The target is a short-chain alcohol dehydrogenase from Actinomycetes.

Target sequence: MGDMQLSGAVVLVTGASAGIGQVAAAKFAAQGARVLVHGRDSQRTRRVADEIGGRALIADLALPADRERLAAEALSTHGHVDVLVNNAGFGYLGPVSAMAVDVIRRLIEVDLLAAIELTRSLLPGMIERRRGAICFVTSIAGRTGVAGEAVYSATKAGLDTFADSLRVETAGSGVNVSVVVPGVVDTGFFETRGTPYTRSRPRPIPAETVADAVVRAVEREHAEEWRPRWLRIAPTVRALAPGAFRRLAVRFGRQT

Starting binder sequence: MTREEYAEKLKEILEIWKEGQKEDPKLFGDDDDYGPKKALATLLRAIAEKQVSDPKKREKILELVDKLLKLGPYDNPEEIFDEVIKILRS

Backbone model:
């Protein structure tokens, strides 16, 4: 399997007005890609797009009509899309029993459904051209579960499984499917979540580290990239020592 | 999983450790409950309990866990991994 050429590639990055998505968009542009910068905030998204010479696409992924319109705009801007980076998302920390139903729905709409719908809309063109990449930015929470993050963890687990099934479906089509699994990342994510990350450990990693993994996964056609890489040990511990893993997970939840 | 499957998994984990150690050596020396040393110690104890019936071999793996937990940020864990793999294949 050869590398994906990024020079001249049309790349849509969702959630690209800040954090991982912003840095990833800039990295794709630096490699000569034609970047479609998606964000909800018009001013911030246009500013990012202008800085990297890309195009701003404004949409609220919680809204079905906006998801449909985003897909249509992405396809019409340069006639096709070569790379879809499903990065948009937000988190929630708190017991399920206290979650507002509106927050549950919004998490599902933004963190899971939007990625699936965009993939559905863009994938046929990629298959027809026998060229494409679809990357999902998920989370360690989707591989292990994190106490107090049940719905968020469910959305990220859903993306992981969706990507696994899609990869089998698209084998031999010229379309590659990647998942990037970050741990705790130093971004505005926790402020949007409304609860700060107060632990000294694990230390947040830079957004740049995860953005590098996104570009690498797309270019090198890797099925999975983990950041930090050692986090791949955690699901193995869960599988082979579930009792010990569960005790650690309970302790982690109490501390946050 | 068979013993050989565990041995192959440990080889994969050794590579993960080496990569992670280059990225953030301090993390591999820290006594962090959620860090790589404690995660691997938990795994090795589980393997010893599930896959190794010989009490002398099991005790040897537990001694290797103690060595693992004492590694500094730049110490190479490869000998520890190699010894566990050898026990699994014996």
């Amino acid at each position: 399997m050869g590398d994906m050429q990024l020079s001249g590639a049309v790349v849509l990055v969702t959630g690209a007005s800040a954090g991982i998505g912003q840095v990833a968009a800039a990295k794709f542009a630096a490699q000569g890609a034609r970047v479609l910068v998606h964000g909800r905030d018009s001013q911030r998204t246009r500013r990012v797009a202008d800085e990297i010479g890309g195009r701003a696409l404004i949409a609220d992924l919680a809204l079905p009509a906006d998801r449909e319109r985003l897909a249509a705009e992405a396809l019409s801007t340069h006639g096709h899309v070569d790379v879809l980076v499903n990065n948009a998302g937000f988190g929630y920390l708190g017991p399920v029993s206290a979650m507002a139903v509106d927050v549950i729905r919004r998490l599902i709409e933004v963190d899971l459904l939007a990625a699936i719908e965009l993939t559905r809309s863009l994938l046929p063109g990629m298959i027809e051209r026998r060229r494409g990449a679809i990357c999902f930015v998920t989370s360690i929470a989707g591989r292990t579960g994190v106490a107090g993050e049940a719905v968020y963890s469910a959305t990220k687990a859903g993306l992981d499984t969706f990507a696994d099934s899609l990869r089998v479906e698209t084998a031999g089509s010229g379309v590659n499917v990647s998942v990037v699994v970050p741990g705790v990342v130093d971004t505005g994510f926790f402020e949007t979540r409304g609860t700060p990350y107060t632990r000294s450990r694990p230390r947040p990693i830079p957004a740049e580290t995860v953005a590098d993994a996104v570009v690498r996964a797309v270019e090198r056609e890797h099925a999975e990239e983990w950041r930090p890489r050692w986090l791949r040990i955690a699901p193995t511990v869960r599988a082979l020592a579930p009792g010990a893993f569960r005790r650690l997970a309970v302790r982690f939840g109490r501390q946050t | 999983m068979t013993r050989e499957e565990y041995a192959e998994k440990l080889k994969e984990i050794l590579e993960i450790w080496k990569e992670g150690q280059k990225e953030d050596p301090k993390l591999f020396g820290d006594d962090d409950d959620y860090g790589p040393k404690k995660a691997l110690a938990t795994l090795l104890r589980a393997i010893a309990e599930k896959q190794v019936s010989d009490p002398k071999k099991r005790e040897k793996i537990l001694e290797l866990v103690d060595k693992l937990l004492k590694l500094g940020p730049y110490d190479n864990p490869e000998e520890i991994f190699d010894e566990v793999i050898k026990i699994l294949r014996s």

Every structure and binding outcome described here is a computational prediction, not a measurement.

## Round 1: D32N and Y34M

Together, the binder loop changes D32N and Y34M are predicted to leave binding essentially unchanged. N32 stays against target R201 and adds a hydrogen bond to its backbone. M34 still touches target F252 but lacks the tyrosine's hydrogen bonds to the F252 backbone and to target Q255. Gains and losses may offset each other. The starting design remains the template, the sequence on which further changes are made.

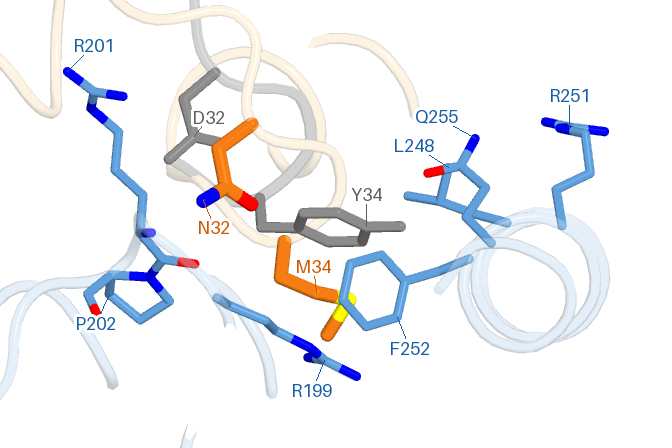
D32N and Y34M, with old side chains in gray, new ones in orange and target residues, including R201, F252 and Q255, in blue. Only one of the repeated predictions is pictured each time, with dashes for its possible hydrogen bonds; some don't hold up in repeat predictions, and the text doesn't count them.

## Round 2: D30E

D30E, in the same binder loop, has little effect on predicted binding. The longer glutamate keeps the salt bridge to target R201, rests against that residue and also pairs with target R203. The added pairing brings no evident benefit, and the template keeps D30.

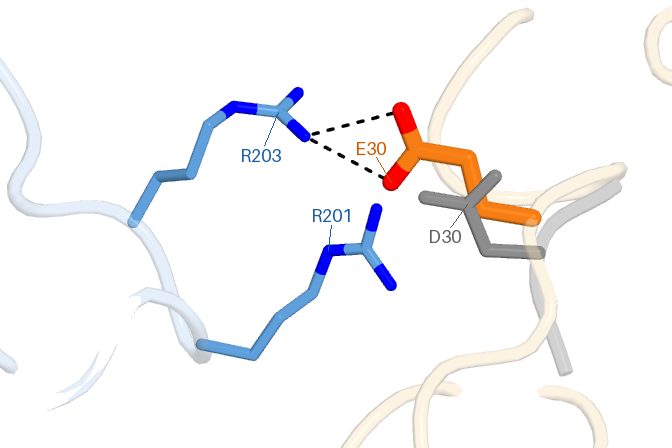
D30E beside target R201 and R203.

## Round 3: E12K and E23M

Combining E12K and E23M in binder helix 1 is predicted to diminish binding sharply. In the template, E12 has no stable contact with the target, whereas E23 lies against target R229 and forms a salt bridge with it. The variant cannot be placed reliably on the target, so its contacts are unknown. Losing the bridge, or becoming more positive near an arginine-rich site, could be responsible, but the effects cannot be separated. Both changes are dropped.

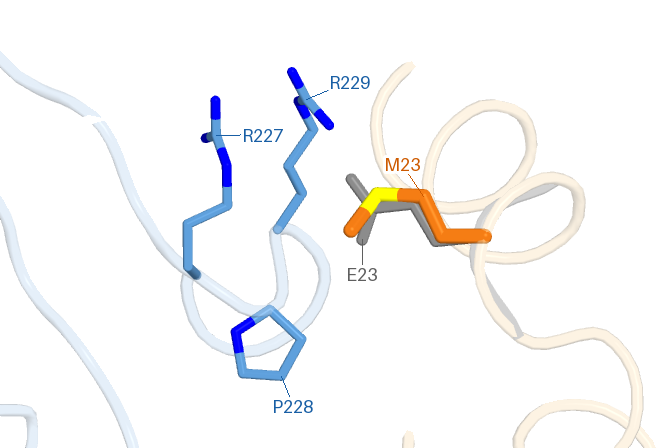
E23M near target R227, P228 and R229, with the variant laid onto the template's pose.

## Round 4: A39L

A39L, in binder helix 3, is predicted to boost binding greatly. Alanine only grazes target I233 and V237, while leucine settles against target I233, A234 and F245. The larger side chain probably fills a hydrophobic space and shields it from water. Elsewhere, binder D33 gains a hydrogen bond to target Q255 and binder Y34 meets target A249, although binder A46 loses its packing against target A241. This variant becomes the template.

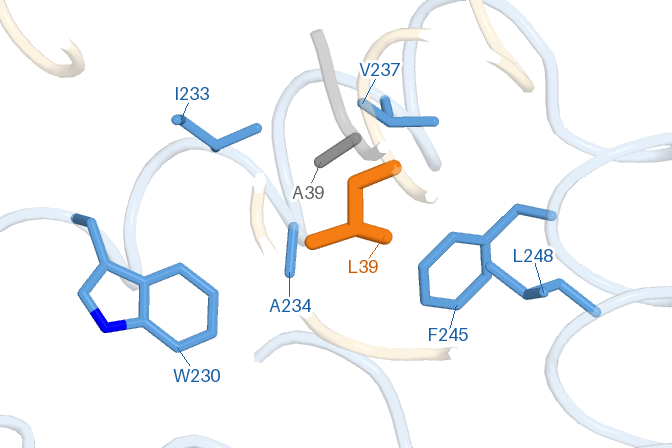
A39L among target residues including I233, A234, V237 and F245.

## Round 5: I13V

Predicted binding diminishes with I13V in binder helix 1. Valine touches the same target residues as isoleucine, I233 and T236, but is a carbon smaller and may fit them less snugly. The contacts of binder D33 with target Q255 and binder Y34 with target A249 also disappear. I13 is retained.

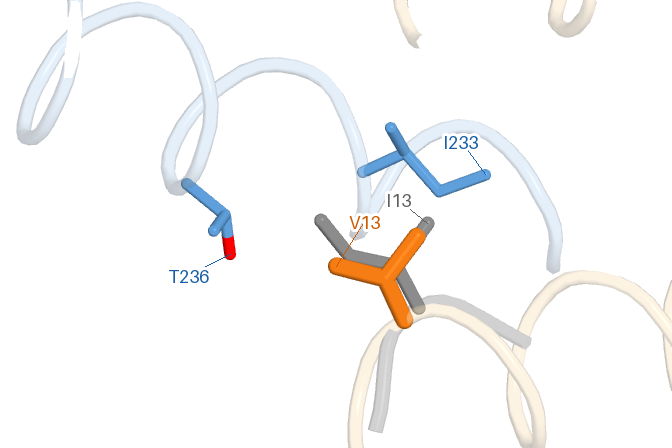
I13V with target I233 and T236.

## Round 6: D33V

The binder loop change D33V leaves predicted binding about level. Aspartate's salt bridge to target R251 and hydrogen bond to target Q255 give way to nonpolar contacts with target L248 and F252. The position seems able to use either kind of chemistry, and the template is unchanged.

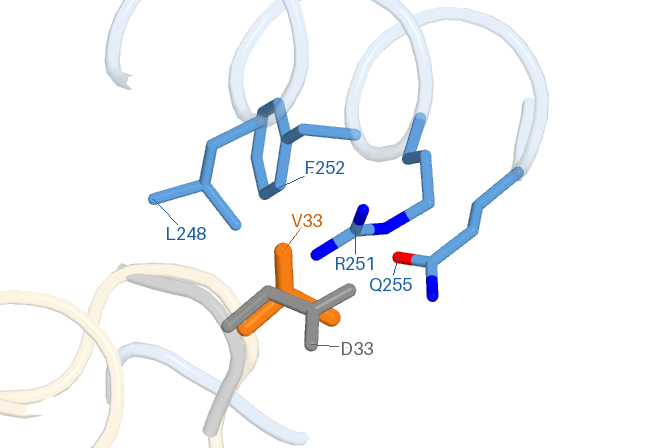
D33V with target L248, R251, F252 and Q255.

## Round 7: K38E and L43M

Made together in binder helix 3, K38E and L43M are predicted to diminish binding. E38 replaces a positive charge near target R251 with a salt bridge, which looks favorable, and M43 touches target V237 and L240 as leucine does. In the binder loop, Y34 exchanges target A249 for R251 and Q255, and D33 loses its hydrogen bond to target Q255. A poorer fit of the flexible methionine or the altered loop contacts may outweigh the new bridge. Neither change is tested alone, and neither is kept.

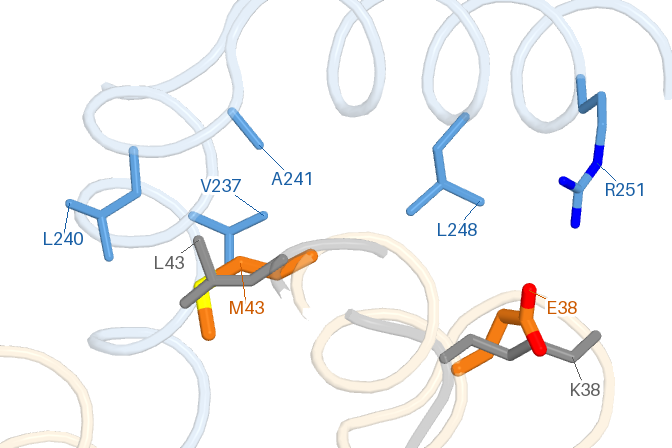
K38E and L43M with target residues including V237, L240 and R251.

## Round 8: F28I

No appreciable shift in binding is predicted for F28I in binder helix 2. Both side chains lie against target W230, suggesting that a branched aliphatic group can stand in for the aromatic ring. Binder E23 also picks up a contact with target P228. The template keeps F28.

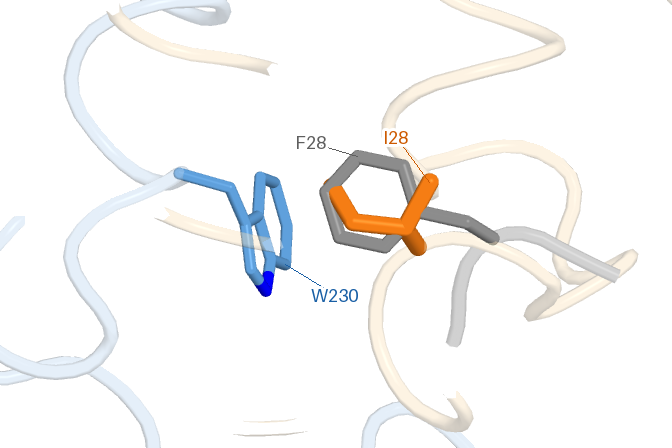
F28I next to target W230.

## Round 9: K26R

K26R, also in binder helix 2, is predicted to be neutral for binding. Lysine only brushes target R203, and arginine makes no lasting contact with the target. Exchanging positive side chains at so peripheral a site appears to matter little, and K26 stays.

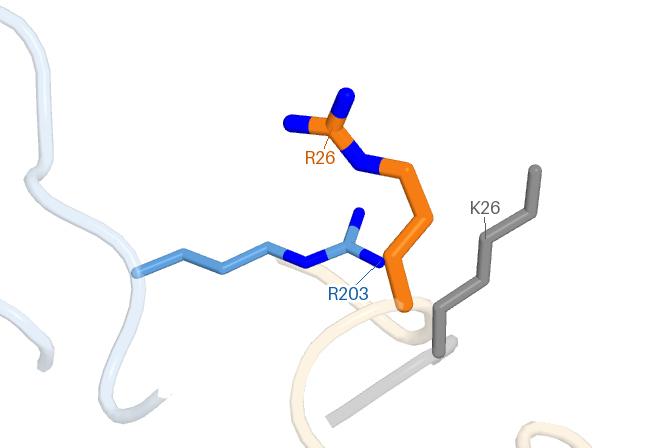
K26R and target R203.

## Round 10: P36L

P36L, in binder helix 3, is predicted to diminish binding. Proline sits against target W230, whereas leucine contacts target I233 instead, and binder Y34 parts from target A249. The compact proline ring may both suit the tryptophan surface and hold the backbone in shape as the loop enters the helix. The change is discarded.

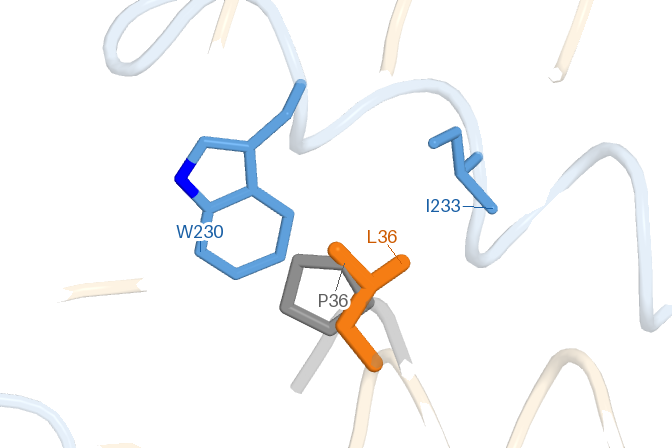
P36L with target W230 and I233.

## Round 11: G35W

With G35W in the binder loop, binding is predicted to diminish. Glycine scarcely reaches target W230, while tryptophan lies against both W230 and target F252. However, binder D30, D33 and Y34 lose their respective contacts with target R201, Q255 and L248. The bulky residue probably distorts a loop that relies on glycine's small size or backbone freedom. G35 is retained.

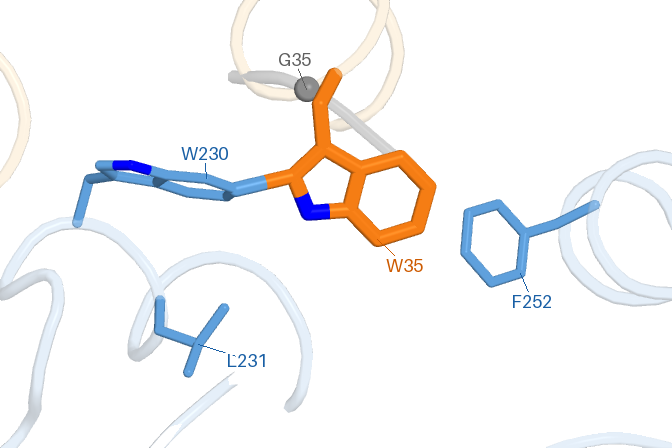
G35W with target W230, L231 and F252.

## Round 12: L27D

A boost in binding is predicted for L27D in binder helix 2. Leucine simply rests against target W230. Aspartate preserves that contact, hydrogen-bonds to the tryptophan and forms a salt bridge with target R203. A short polar side chain plausibly suits this charged edge of the site better than a bulky hydrophobic one. The variant becomes the template.

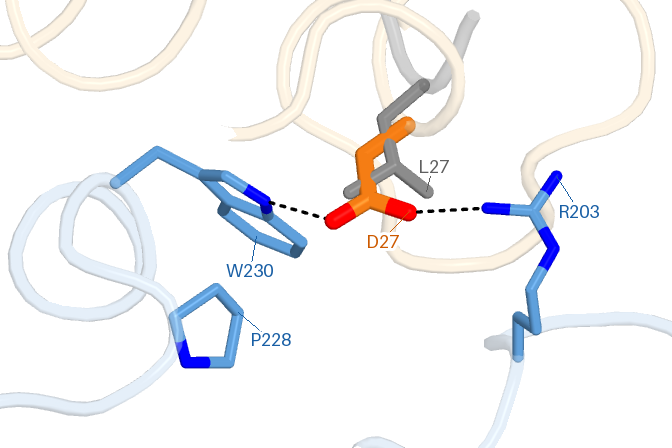
L27D with target R203, P228 and W230.

## Round 13: D27A

At the same binder position, D27A leaves predicted binding roughly where it is. Alanine still touches target W230 but gives up the hydrogen bond to it and the salt bridge to target R203. Those polar contacts thus appear dispensable, and the gain in round 12 may owe more to removing leucine's bulk. D27 remains in the template.

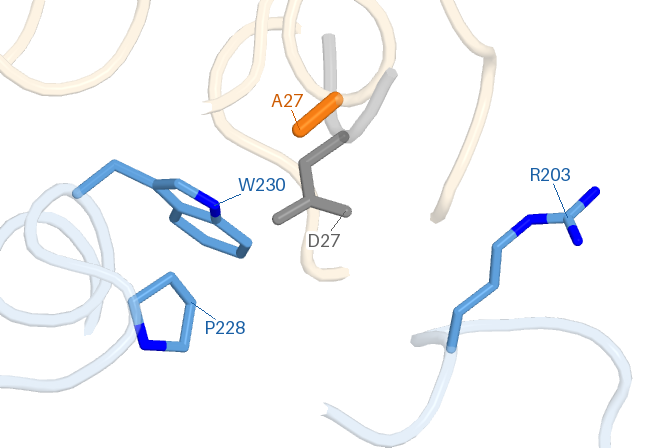
D27A with target R203, P228 and W230.

## Round 14: L43I

L43I, in binder helix 3, is predicted to diminish binding severely. Leucine contacts target V237 and L240, whereas isoleucine keeps V237 but trades L240 for T236. Binder Y6 loses a hydrogen bond to the target L240 backbone, and binder L39 loses target F245. New contacts from binder K9, L39 and T42 evidently do not compensate. Isoleucine branches closer to the backbone, which may alter how the whole helix seats. The template keeps L43.

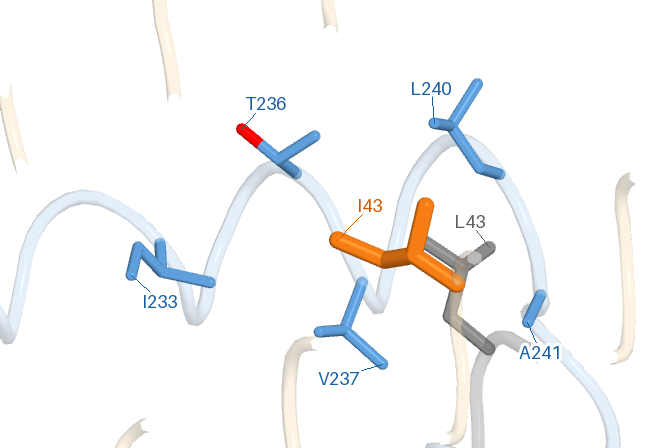
L43I among target residues including T236, V237 and L240.

## Round 15: Y34M and A46D

Pairing Y34M in the binder loop with A46D in helix 3 is predicted to boost binding. M34 keeps the tyrosine's contacts with target L248 and F252 and reaches F245 in place of A249, a nonpolar setting suited to methionine. D46 lies against target A241 and A244, which the template's alanine only skims, and has no evident charged partner. Y34M also appears in the neutral round 1, but with a different companion change and template, so neither change can take sole credit. Both are carried forward.

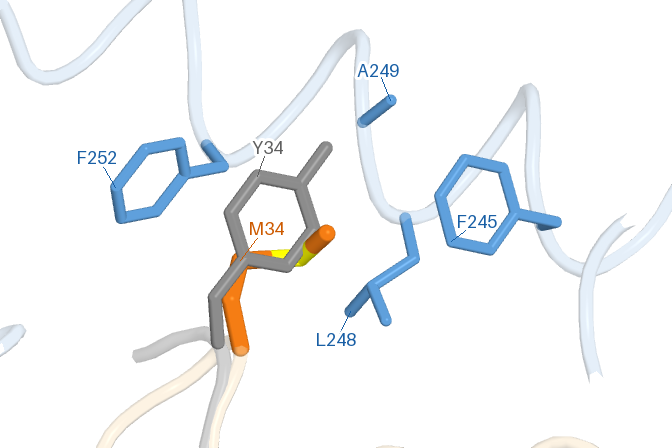
Y34M with target F245, L248, A249 and F252.

## Final design and target preferences

The best design in the series carries L27D, Y34M, A39L and A46D, which together are predicted to boost binding greatly over the start. Its interface is modelled with confidence.

Final binder sequence: MTREEYAEKLKEILEIWKEGQKEDPKDFGDDDDMGPKKLLATLLRDIAEKQVSDPKKREKILELVDKLLKLGPYDNPEEIFDEVIKILRS

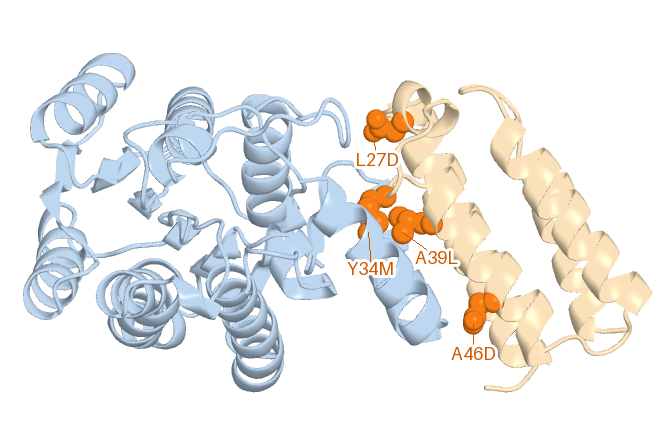
The final complex, with the target in pale blue, the binder in pale orange and side chains that differ from the start as orange spheres.

The predictions favor closely fitted hydrophobic side chains along the target's helical surface from W230 to F252. On the binder, this means leucine at 39 against target I233, A234 and F245, leucine at 43 against target V237 and L240, and isoleucine at 13 against target I233 and T236. Binder M34 and D46 are favored as a pair.

Around target W230, the preferred binder has glycine at 35, proline at 36, phenylalanine or isoleucine at 28, and a small residue such as aspartate or alanine at 27. Acidic binder residues at 23 and 30 meet the target's loop arginines R229 and R201, although extra salt bridges do not reliably help. Binder positions 26 and 33 tolerate the alternatives tried.

The predictions argue against isoleucine at binder position 43, smaller side chains at 13 or 39, leucine at 27, bulky residues at 35 or 36, and the pairs E12K with E23M and K38E with L43M. Overall, they favor filling hydrophobic space without disturbing the contacts around it.